Reading a minibinder's interface with a PilZ domain-containing protein

The target was a PilZ domain-containing protein from unclassified Acidobacteriota, and the sequence shown may be one domain of it.

Target sequence: MASSSNPINRRRSERVMLRLRITVNAEDTARKPQQVEALTQVVNAHGGLMRMQMELHVGQPMVLVNPQNKVEQRCRVVRVDDTAERDFAVAFEFDSPNPKFWPVVFPPEDWHAPAPGPSEKSVQ

Starting minibinder sequence: SGYTYEDVKSILDRIKSKYESGELTYSEFREEYFDFQDDLYGYPGTDEMMDLVNEMNEFVLNQ

Here is the predicted structure of the unmutated complex.
């Protein structure tokens, strides 16, 4: 029984590089509601990575808006990396999967079609 | 060493050309493109490189 498989790892392989300008509604460090723009770097059906100028905290809720169609999506901050000059890389996860928030085609889950009996020399 | 803009453009143009010529099926084309994206991800590059990626994403979406 292959119970050690991690479905999250499969979902991460379904990511797409995408630079999309989105609106982020979130509280600042003084707990005041703010609306700021962010540019995505990589996305999937469950969230993504974006860059923005306002500092957020891990676990913080926020609402993303795609300004083209005004679709809103609730999400949470999962990681924040300082880069410099108040430029933050923010990883986020949607509260519910929403692949249609993003205007891209995602790779399928079984991207690498089954290779019958790989040889020992089929190292990447 | 990272990718230059010209490197990214050349690679994407070649992948697209293989698909348009019929050398690659749509599925094989997407596999080559997404494999390249994974390689490129370690080197996020400039805004100009991301313009190339965005254009390819749109091409894939419209096929």
């Amino acid at each position: 029984m292959a119970s050690s498989s991690n479905p999250i790892n499969r979902r991460r392989s379904e990511r797409v590089m995408l630079r999309l300008r989105i609106t982020v509604n979130a509280e600042d460090t003084a707990r005041k509601p703010q609306q700021v723009e962010a540019l995505t770097q990589v996305v999937n059906a469950h969230g993504g990575l974006m860059r923005m100028q306002m500092e957020l905290h891990v676990g913080q809720p926020m609402v993303l808006v795609n300004p083209q169609n005004k679709v809103e999506q609730r999400c949470r901050v999962v990681r924040v990396d300082d880069t410099a000059e108040r430029d933050f890389a923010v990883a986020f996860e949607f509260d519910s999967p929403n692949p249609k928030f993003w205007p891209v085609v995602f790779p399928p889950e079984d991207w690498h079609a089954p290779a019958p009996g790989p040889s020992e020399k089929s190292v990447q | 060493s990272g990718y230059t803009y010209e490197d990214v453009k050349s690679i994407l143009d070649r992948i697209k050309s293989k698909y348009e010529s019929g050398e690659l099926t749509y599925s094989e084309f997407r596999e080559e493109y997404f494999d390249f994206q994974d390689d490129l991800y370690g080197y996020p590059g400039t805004d100009e490189m991301m313009d190339l990626v965005n254009e390819m994403n749109e091409f894939v979406l419209n096929q």

All structures, and whether a change strengthened, weakened or preserved binding, were computed rather than measured.

The starting design served as the first baseline. The first mutant carried D47Y, in helix 3 of the binder, where the aspartate had formed a salt bridge with target R19. In this model, D47Y appeared to leave the binder far worse at binding the target. The mutant could not be placed on the target with confidence. Tyrosine is bulky and neutral, so it probably made a poor substitute for a small negative group facing an arginine. D47 was retained.

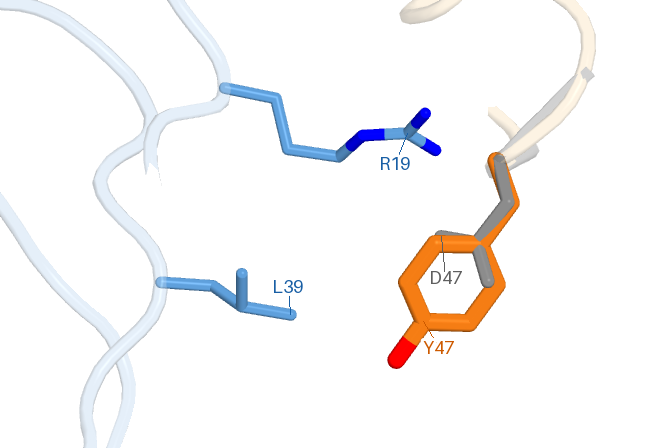
Binder D47Y, laid onto the baseline pose near target R19 and L39, with the old side chain in gray, the new one in orange and the target's residues in blue. Here and below, any dashes link polar atoms that lie close in one sampled model; the text goes by what most predictions agree on, which may be fewer bonds.

S27K placed a lysine in helix 2, at a serine that had no consistent contact with the target. The predicted outcome was a complex of about the same stability. The lysine found no regular partner either, which suggested that this position lay outside the working interface. The baseline stayed as it was.

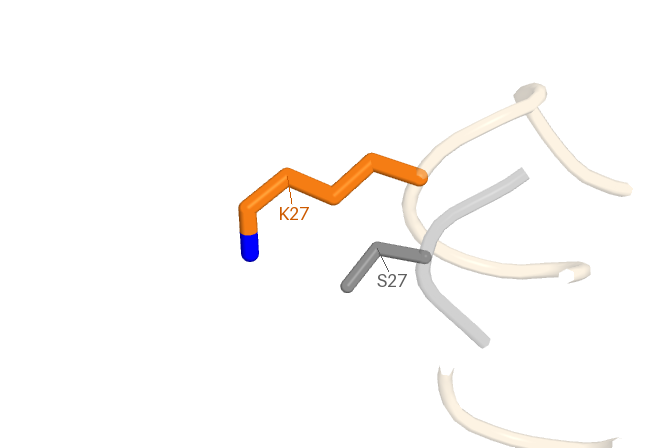
Binder S27K, with no target residue near enough to be drawn.

The next mutant combined R30I in helix 2 with N57I in helix 3. Binder R30 had hydrogen-bonded to the backbone of target F106, while binder N57 had hydrogen-bonded to the backbone of target M17 and rested against target V104. Against the baseline, the pair was predicted to lose heavily on binding. No reliable arrangement of the complex emerged. Isoleucine may have fitted badly at either site, but the result did not show that either hydrogen bond was essential. Neither substitution was kept.

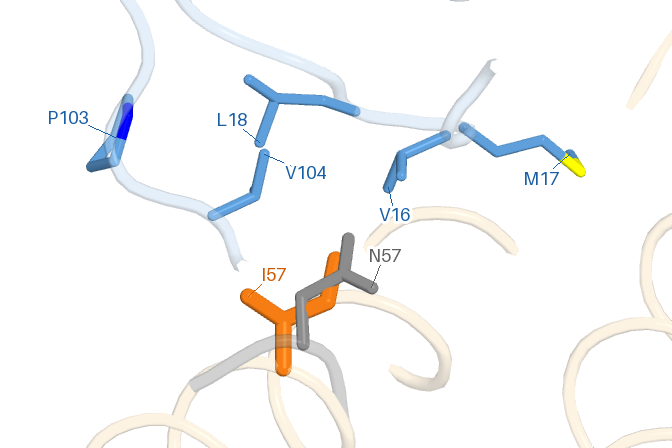
Binder N57I, laid onto the baseline pose among target V16, M17, L18, P103 and V104.

V53I added one carbon to a helix 3 side chain that lay against target M17. The prediction for V53I was no real change in binding. The isoleucine still touched target M17, so the site seemed to accept a slightly larger hydrophobic group without rewarding it. A salt bridge also appeared between binder D35 and target R12, with no evident benefit. The baseline kept its valine.

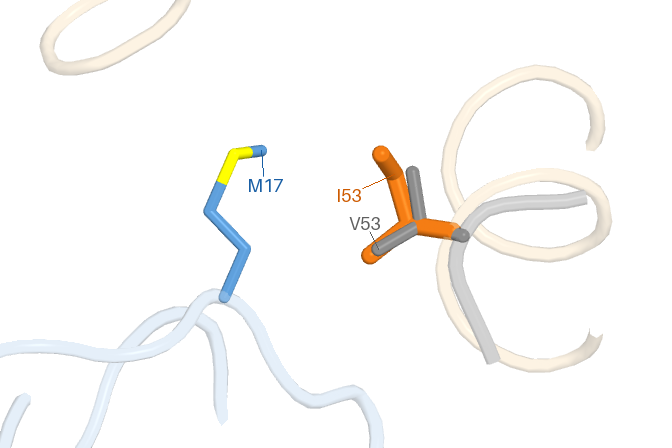
Binder V53I beside target M17.

Q37L replaced a helix 2 glutamine that had nestled against target V16 and M17 and hydrogen-bonded to the backbone of that methionine. With Q37L, the binder was expected to bind the target far less avidly. Its position on the target became uncertain. Leucine is close to glutamine in size but has no amide, so the likely cost was a target backbone group left without its polar partner. The substitution was dropped.

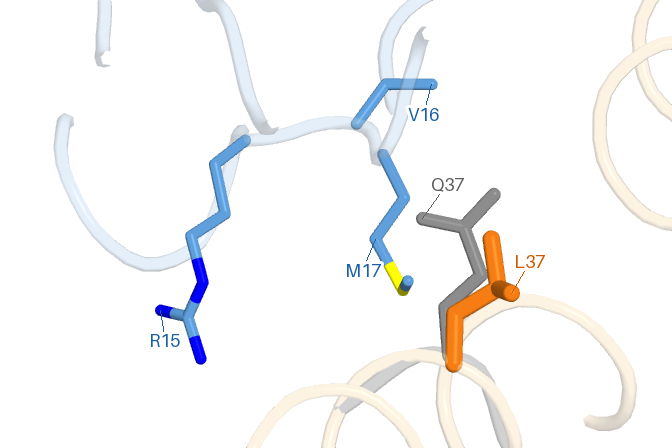
Binder Q37L, laid onto the baseline pose next to target R15, V16 and M17.

R30L, on its own, removed the helix 2 arginine that had hydrogen-bonded to the backbone of target F106. Following R30L, the modelled complex showed improved binding. The leucine only grazed target W111, while binder D35 and D38 gained salt bridges with target R12. Such a light touch hardly explained the gain. Removing a positive charge beside a largely nonpolar target loop may have helped, or the helix may have settled more favorably. R30L was carried forward into the baseline.

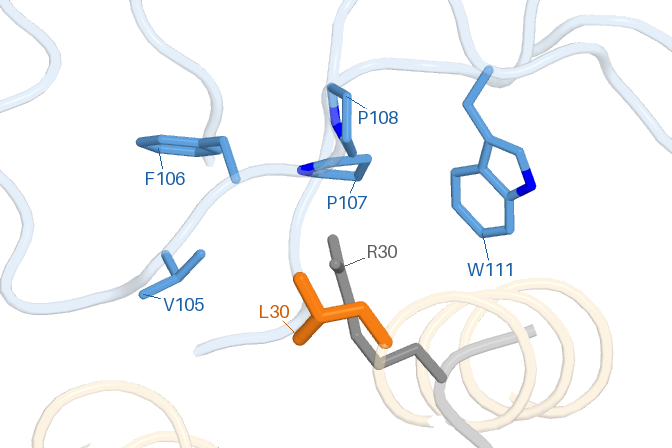
Binder R30L with target V105, F106, P107, P108 and W111.

M50E put a glutamate in helix 3, where methionine had lain across target M17, L18 and R19. In this model, M50E appeared to make the binder much worse at binding. No dependable structure of the complex was obtained. A neighboring arginine can make an acid look attractive, but burying a carboxylate means stripping away its water, and the methionine's nonpolar packing was probably worth more than any new attraction. M50 stayed.

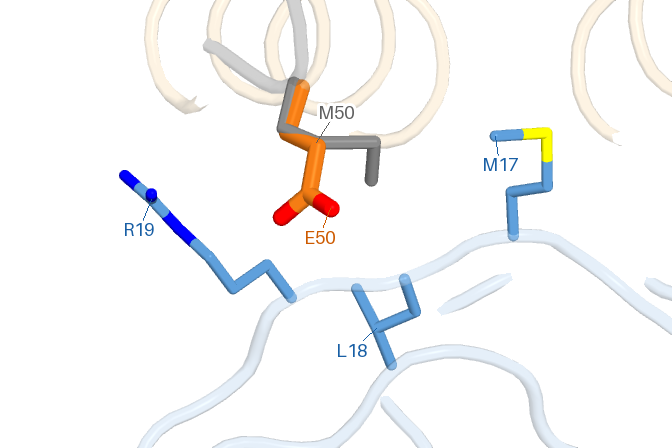
Binder M50E, laid onto the baseline pose against target M17, L18 and R19.

F34L and L61W came together. In helix 2, F34 had contacted target F106, P107 and W111, and near the end of helix 3, L61 had contacted target P103 and V104. The computed outcome was a greatly destabilized complex. The binder had no convincing placement, so its new contacts could not be read. Shrinking one side chain and enlarging another along the same target loop may have spoiled the fit, although their effects could not be separated. Both were discarded.

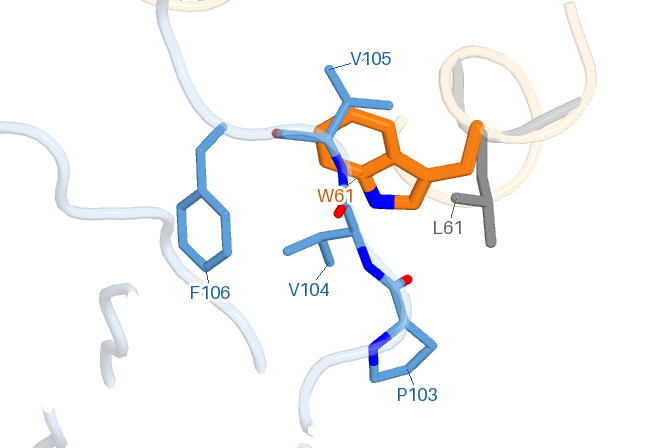
Binder L61W, laid onto the baseline pose near target P103, V104, V105 and F106.

L61I changed only the branching of the helix 3 side chain that met target P103 and V104. Against the baseline, L61I was predicted to lose on binding. The isoleucine kept those neighbors and also reached target V105. Elsewhere, however, binder F34 lost touch with target W111, and binder D35 and D38 lost, respectively, a salt bridge and packing with target R12. The altered shape may have shifted how the whole binder sat, outweighing the local gain. The leucine was retained.

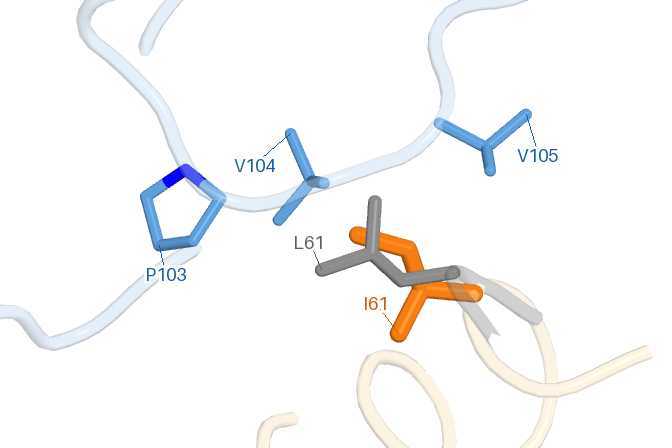
Binder L61I with target P103, V104 and V105.

E31Y and Y41M both fell in helix 2. Binder E31 had leaned on target W111, and binder Y41 had covered target R15, M17 and V42. Together they gave a better binder in the prediction. The new Y31 stayed against target W111, and M41 kept the old tyrosine's neighbors while adding target V16. An aromatic ring may have suited the tryptophan better than an acid did, and flexible methionine may have followed the target strand more closely, but neither could be credited alone. The salt bridges from binder D35 and D38 to target R12 disappeared, suggesting that they were dispensable. Both substitutions joined R30L in the baseline.

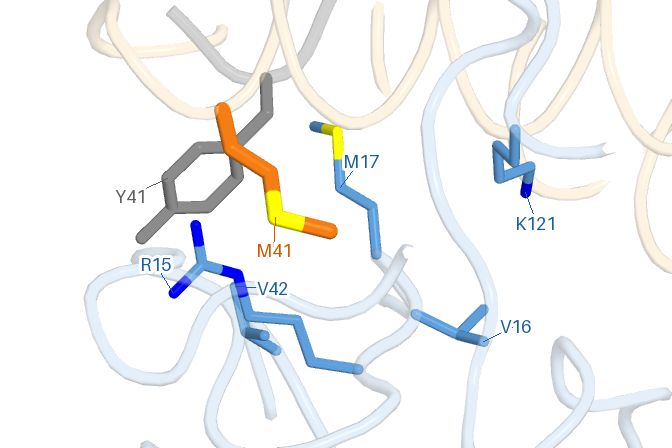
Binder Y41M among target R15, V16, M17, V42 and K121.

L61H brought a histidine to the helix 3 site where leucine touched target P103 and V104. With L61H, the model suggested, the binder might well bind less avidly. The histidine touched the same residues, and binder F34 gained contact with target V105, so the contacts alone did not account for the decline. A flat, polar ring was plausibly a poorer match than leucine for proline and valine. The baseline was unchanged.

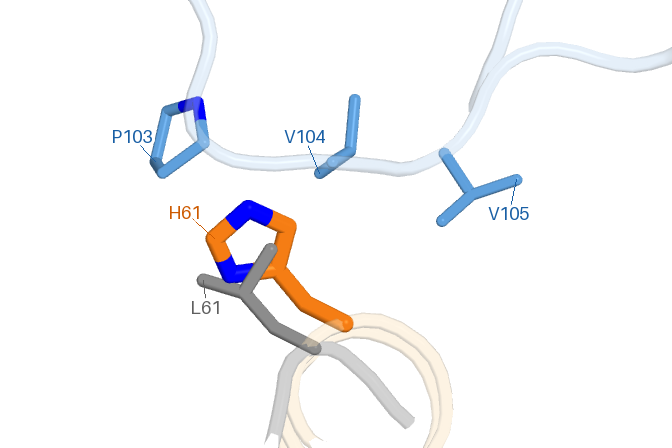
Binder L61H beside target P103, V104 and V105.

G45V gave a side chain to a glycine in the loop between helices 2 and 3, which had made no lasting contact with the target. Following G45V, the complex showed improved binding in the model. The valine reached target M17, joining binder residues such as L40, M41, M50 and V53 around it. It probably helped by covering more of that methionine's nonpolar surface, and it may also have made the loop less flexible. G45V became part of the baseline.

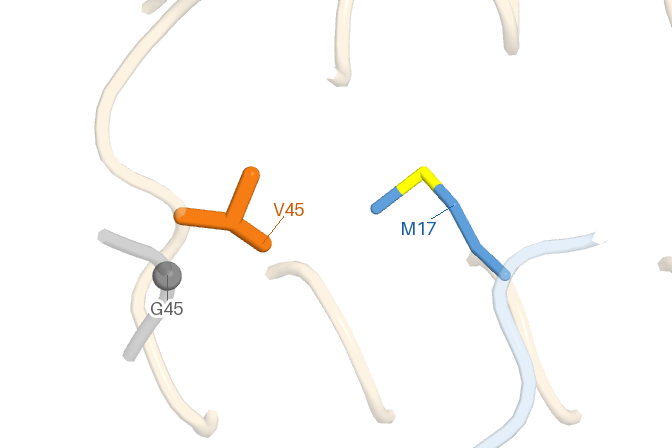
Binder G45V next to target M17.

Q37F put an aromatic ring in place of the helix 2 glutamine, which still touched target V16 and M17 and hydrogen-bonded to the latter's backbone. In this model, Q37F appeared to leave the binder far worse at binding the target. No trustworthy bound position was found. Like leucine, phenylalanine has no side-chain group to make that hydrogen bond, which strengthened the inference that the site needed a polar partner. Q37 was kept.

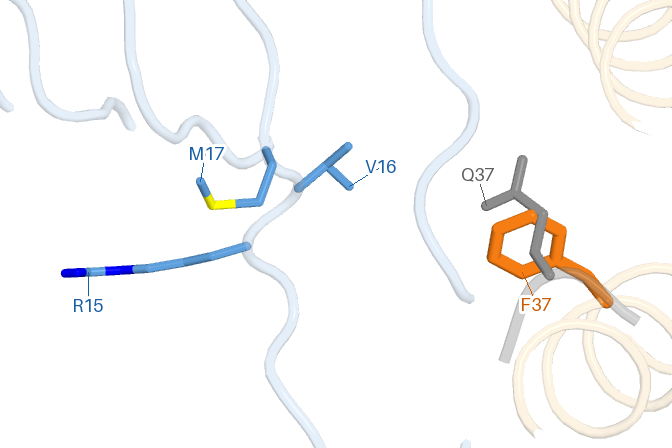
Binder Q37F with target R15, V16 and M17.

V60F enlarged a valine near the end of helix 3 that had rested on target V105. The predicted outcome of V60F was a less stable complex. The phenylalanine still met only target V105, while binder F34 picked up target V16. These contacts offered no clear cause, though the ring may have been too large to sit comfortably where valine had fitted. The substitution was not adopted.

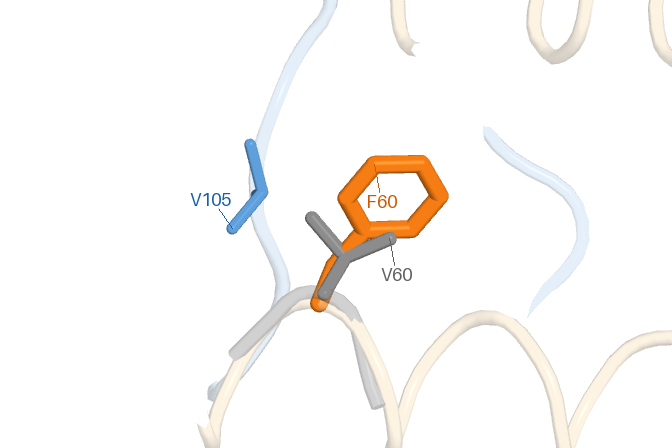
Binder V60F beside target V105.

V45R exchanged the loop valine, which lay against target M17, for arginine. Against the baseline, V45R was computed to lose on binding by a wide margin. The arginine still touched target M17, a reminder that a contact need not be favorable. Its charge probably suited this nonpolar cluster poorly, and it may also have been repelled by the arginines along that stretch of the target. V45 remained.

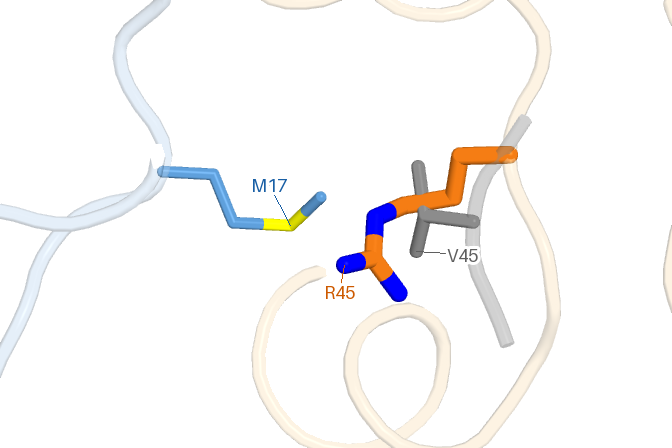
Binder V45R next to target M17.

N57V replaced the helix 3 asparagine that had hydrogen-bonded to the backbone of target M17 and touched target V104. For N57V, the prediction was essentially no change in binding. The valine gave up the hydrogen bond but stayed against target V104. Elsewhere, binder Y31 reached target A113 and P114, binder Q37 gained a hydrogen bond to the backbone of target R15, and binder D38 parted from target W111. The asparagine's bond therefore seemed replaceable, perhaps because the new contacts offset its loss. The baseline kept N57.

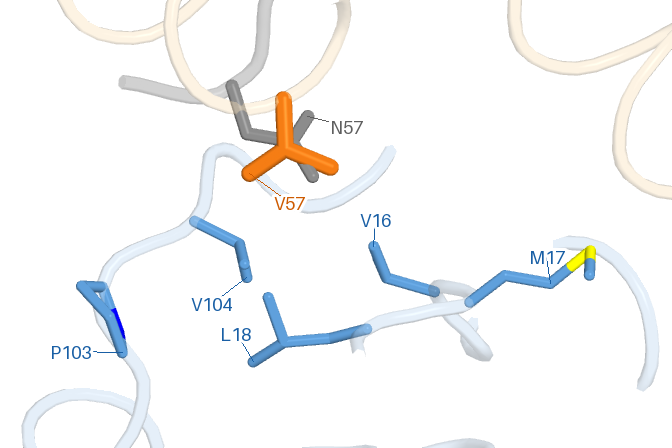
Binder N57V among target V16, M17, L18, P103 and V104.

F34V and M41Q were paired in helix 2. In the baseline, F34 sat against target F106 and P107, and M41 against target R15, M17 and V42. With this pair, the binder was expected to bind far less avidly. Binder V34 reached only target P107, and binder D38 lost its contact with target W111. Binder Q41 still touched target M17 and V42 and hydrogen-bonded to both the backbone and side chain of target R15. Those bonds apparently did not make up for the reduced nonpolar packing, although the blame could not be assigned to one site. Neither substitution was carried forward.

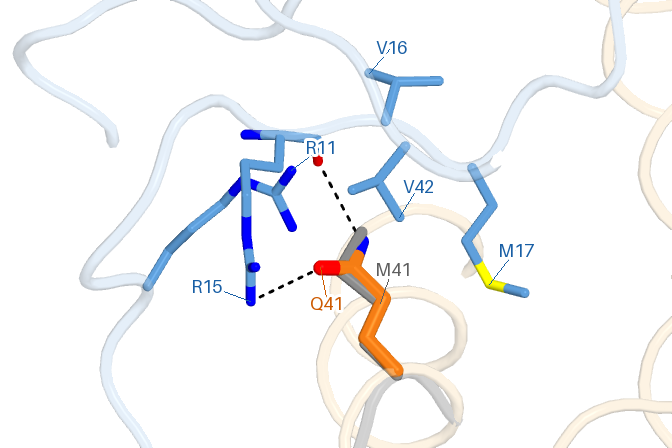
Binder M41Q, with the baseline binder laid onto the mutant's pose, near target R11, R15, V16, M17 and V42.

Another mutant joined Q37F in helix 2 to L61Y in helix 3. Binder Q37 had touched target V16 and M17 and hydrogen-bonded to the M17 backbone, while binder L61 had met target P103 and V104. Following these substitutions, the modelled complex showed severely impaired binding. Both rings kept the neighbors of the side chains they replaced, but the hydrogen bond was gone. Q37F alone had already fared very badly, so it could account for the loss, and the effect of L61Y stayed unclear. Both were left out of the baseline.

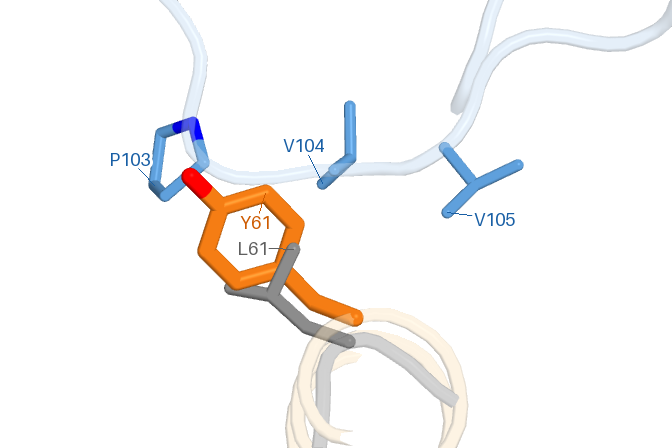
Binder L61Y, with the baseline binder laid onto the mutant's pose, beside target P103, V104 and V105.

D47W and N54W put tryptophans at two helix 3 positions facing target R19. Binder D47 had made a salt bridge and a backbone hydrogen bond with that arginine, and binder N54 had hydrogen-bonded to its backbone. In this model, the pair appeared to leave the binder far worse at binding the target. The mutant had no well-defined place on the target. Two bulky rings probably disrupted the polar contacts around target R19, in keeping with D47Y, although N54W was never tested alone. Neither was adopted.

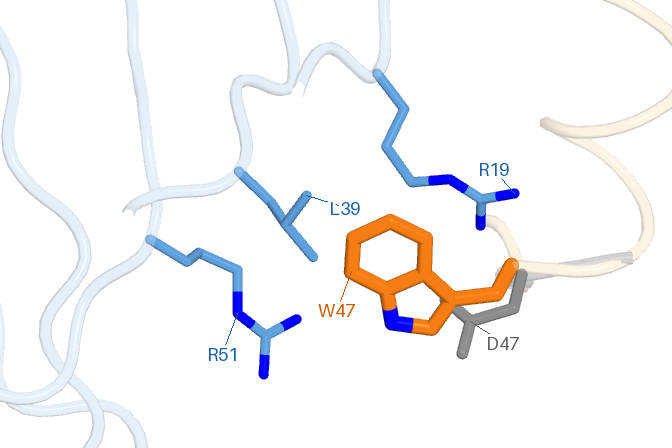
Binder D47W, laid onto the baseline pose near target R19, L39 and R51.

The best design of the series carried R30L, E31Y, Y41M and G45V. It was predicted to bind far better than the starting design, and its interface was modelled with confidence.

Final minibinder sequence: SGYTYEDVKSILDRIKSKYESGELTYSEFLYEYFDFQDDLMGYPVTDEMMDLVNEMNEFVLNQ

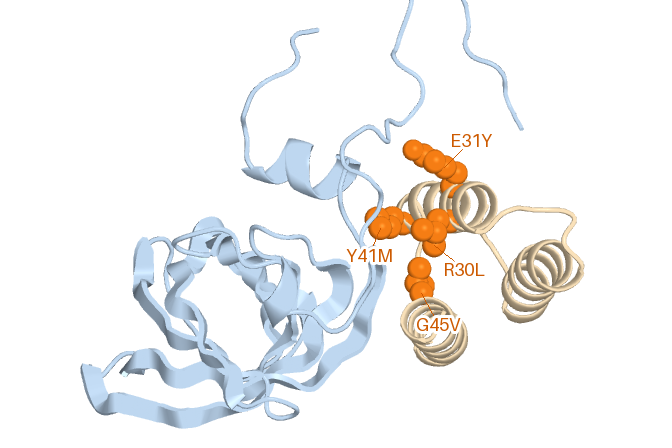
The whole final complex, with the target in pale blue, the binder in pale orange and the side chains that differ from the start as orange spheres.

Taken together, the predictions favored a binder that surrounded target M17 with nonpolar side chains, here L40, M41, V45, M50 and V53, and they disfavored the charges tried at positions 45 and 50. They also favored polar partners along the same target strand: binder Q37 for the backbone of target M17, and binder D47 for target R19, which binder D51 and N54 also engaged. Nonpolar replacements at position 37 and bulky rings at position 47 were changes to avoid, whereas S27K, V53I and N57V were tolerated.

Along the target loop from P103 to W111, the predictions favored nonpolar side chains of a particular size and shape. Leucine was preferred to arginine at binder position 30, to isoleucine or histidine at 61, and valine to phenylalanine at 60. In the final model, binder Y31 lay against target P108 and W111 and hydrogen-bonded to target D110, while binder F34 covered target F106 and P107. The support for these two rings, like that for M41, came only from paired substitutions. Overall, the predictions favored aromatic side chains at positions 31 and 34, and compact aliphatic ones rather than rings at 60 and 61.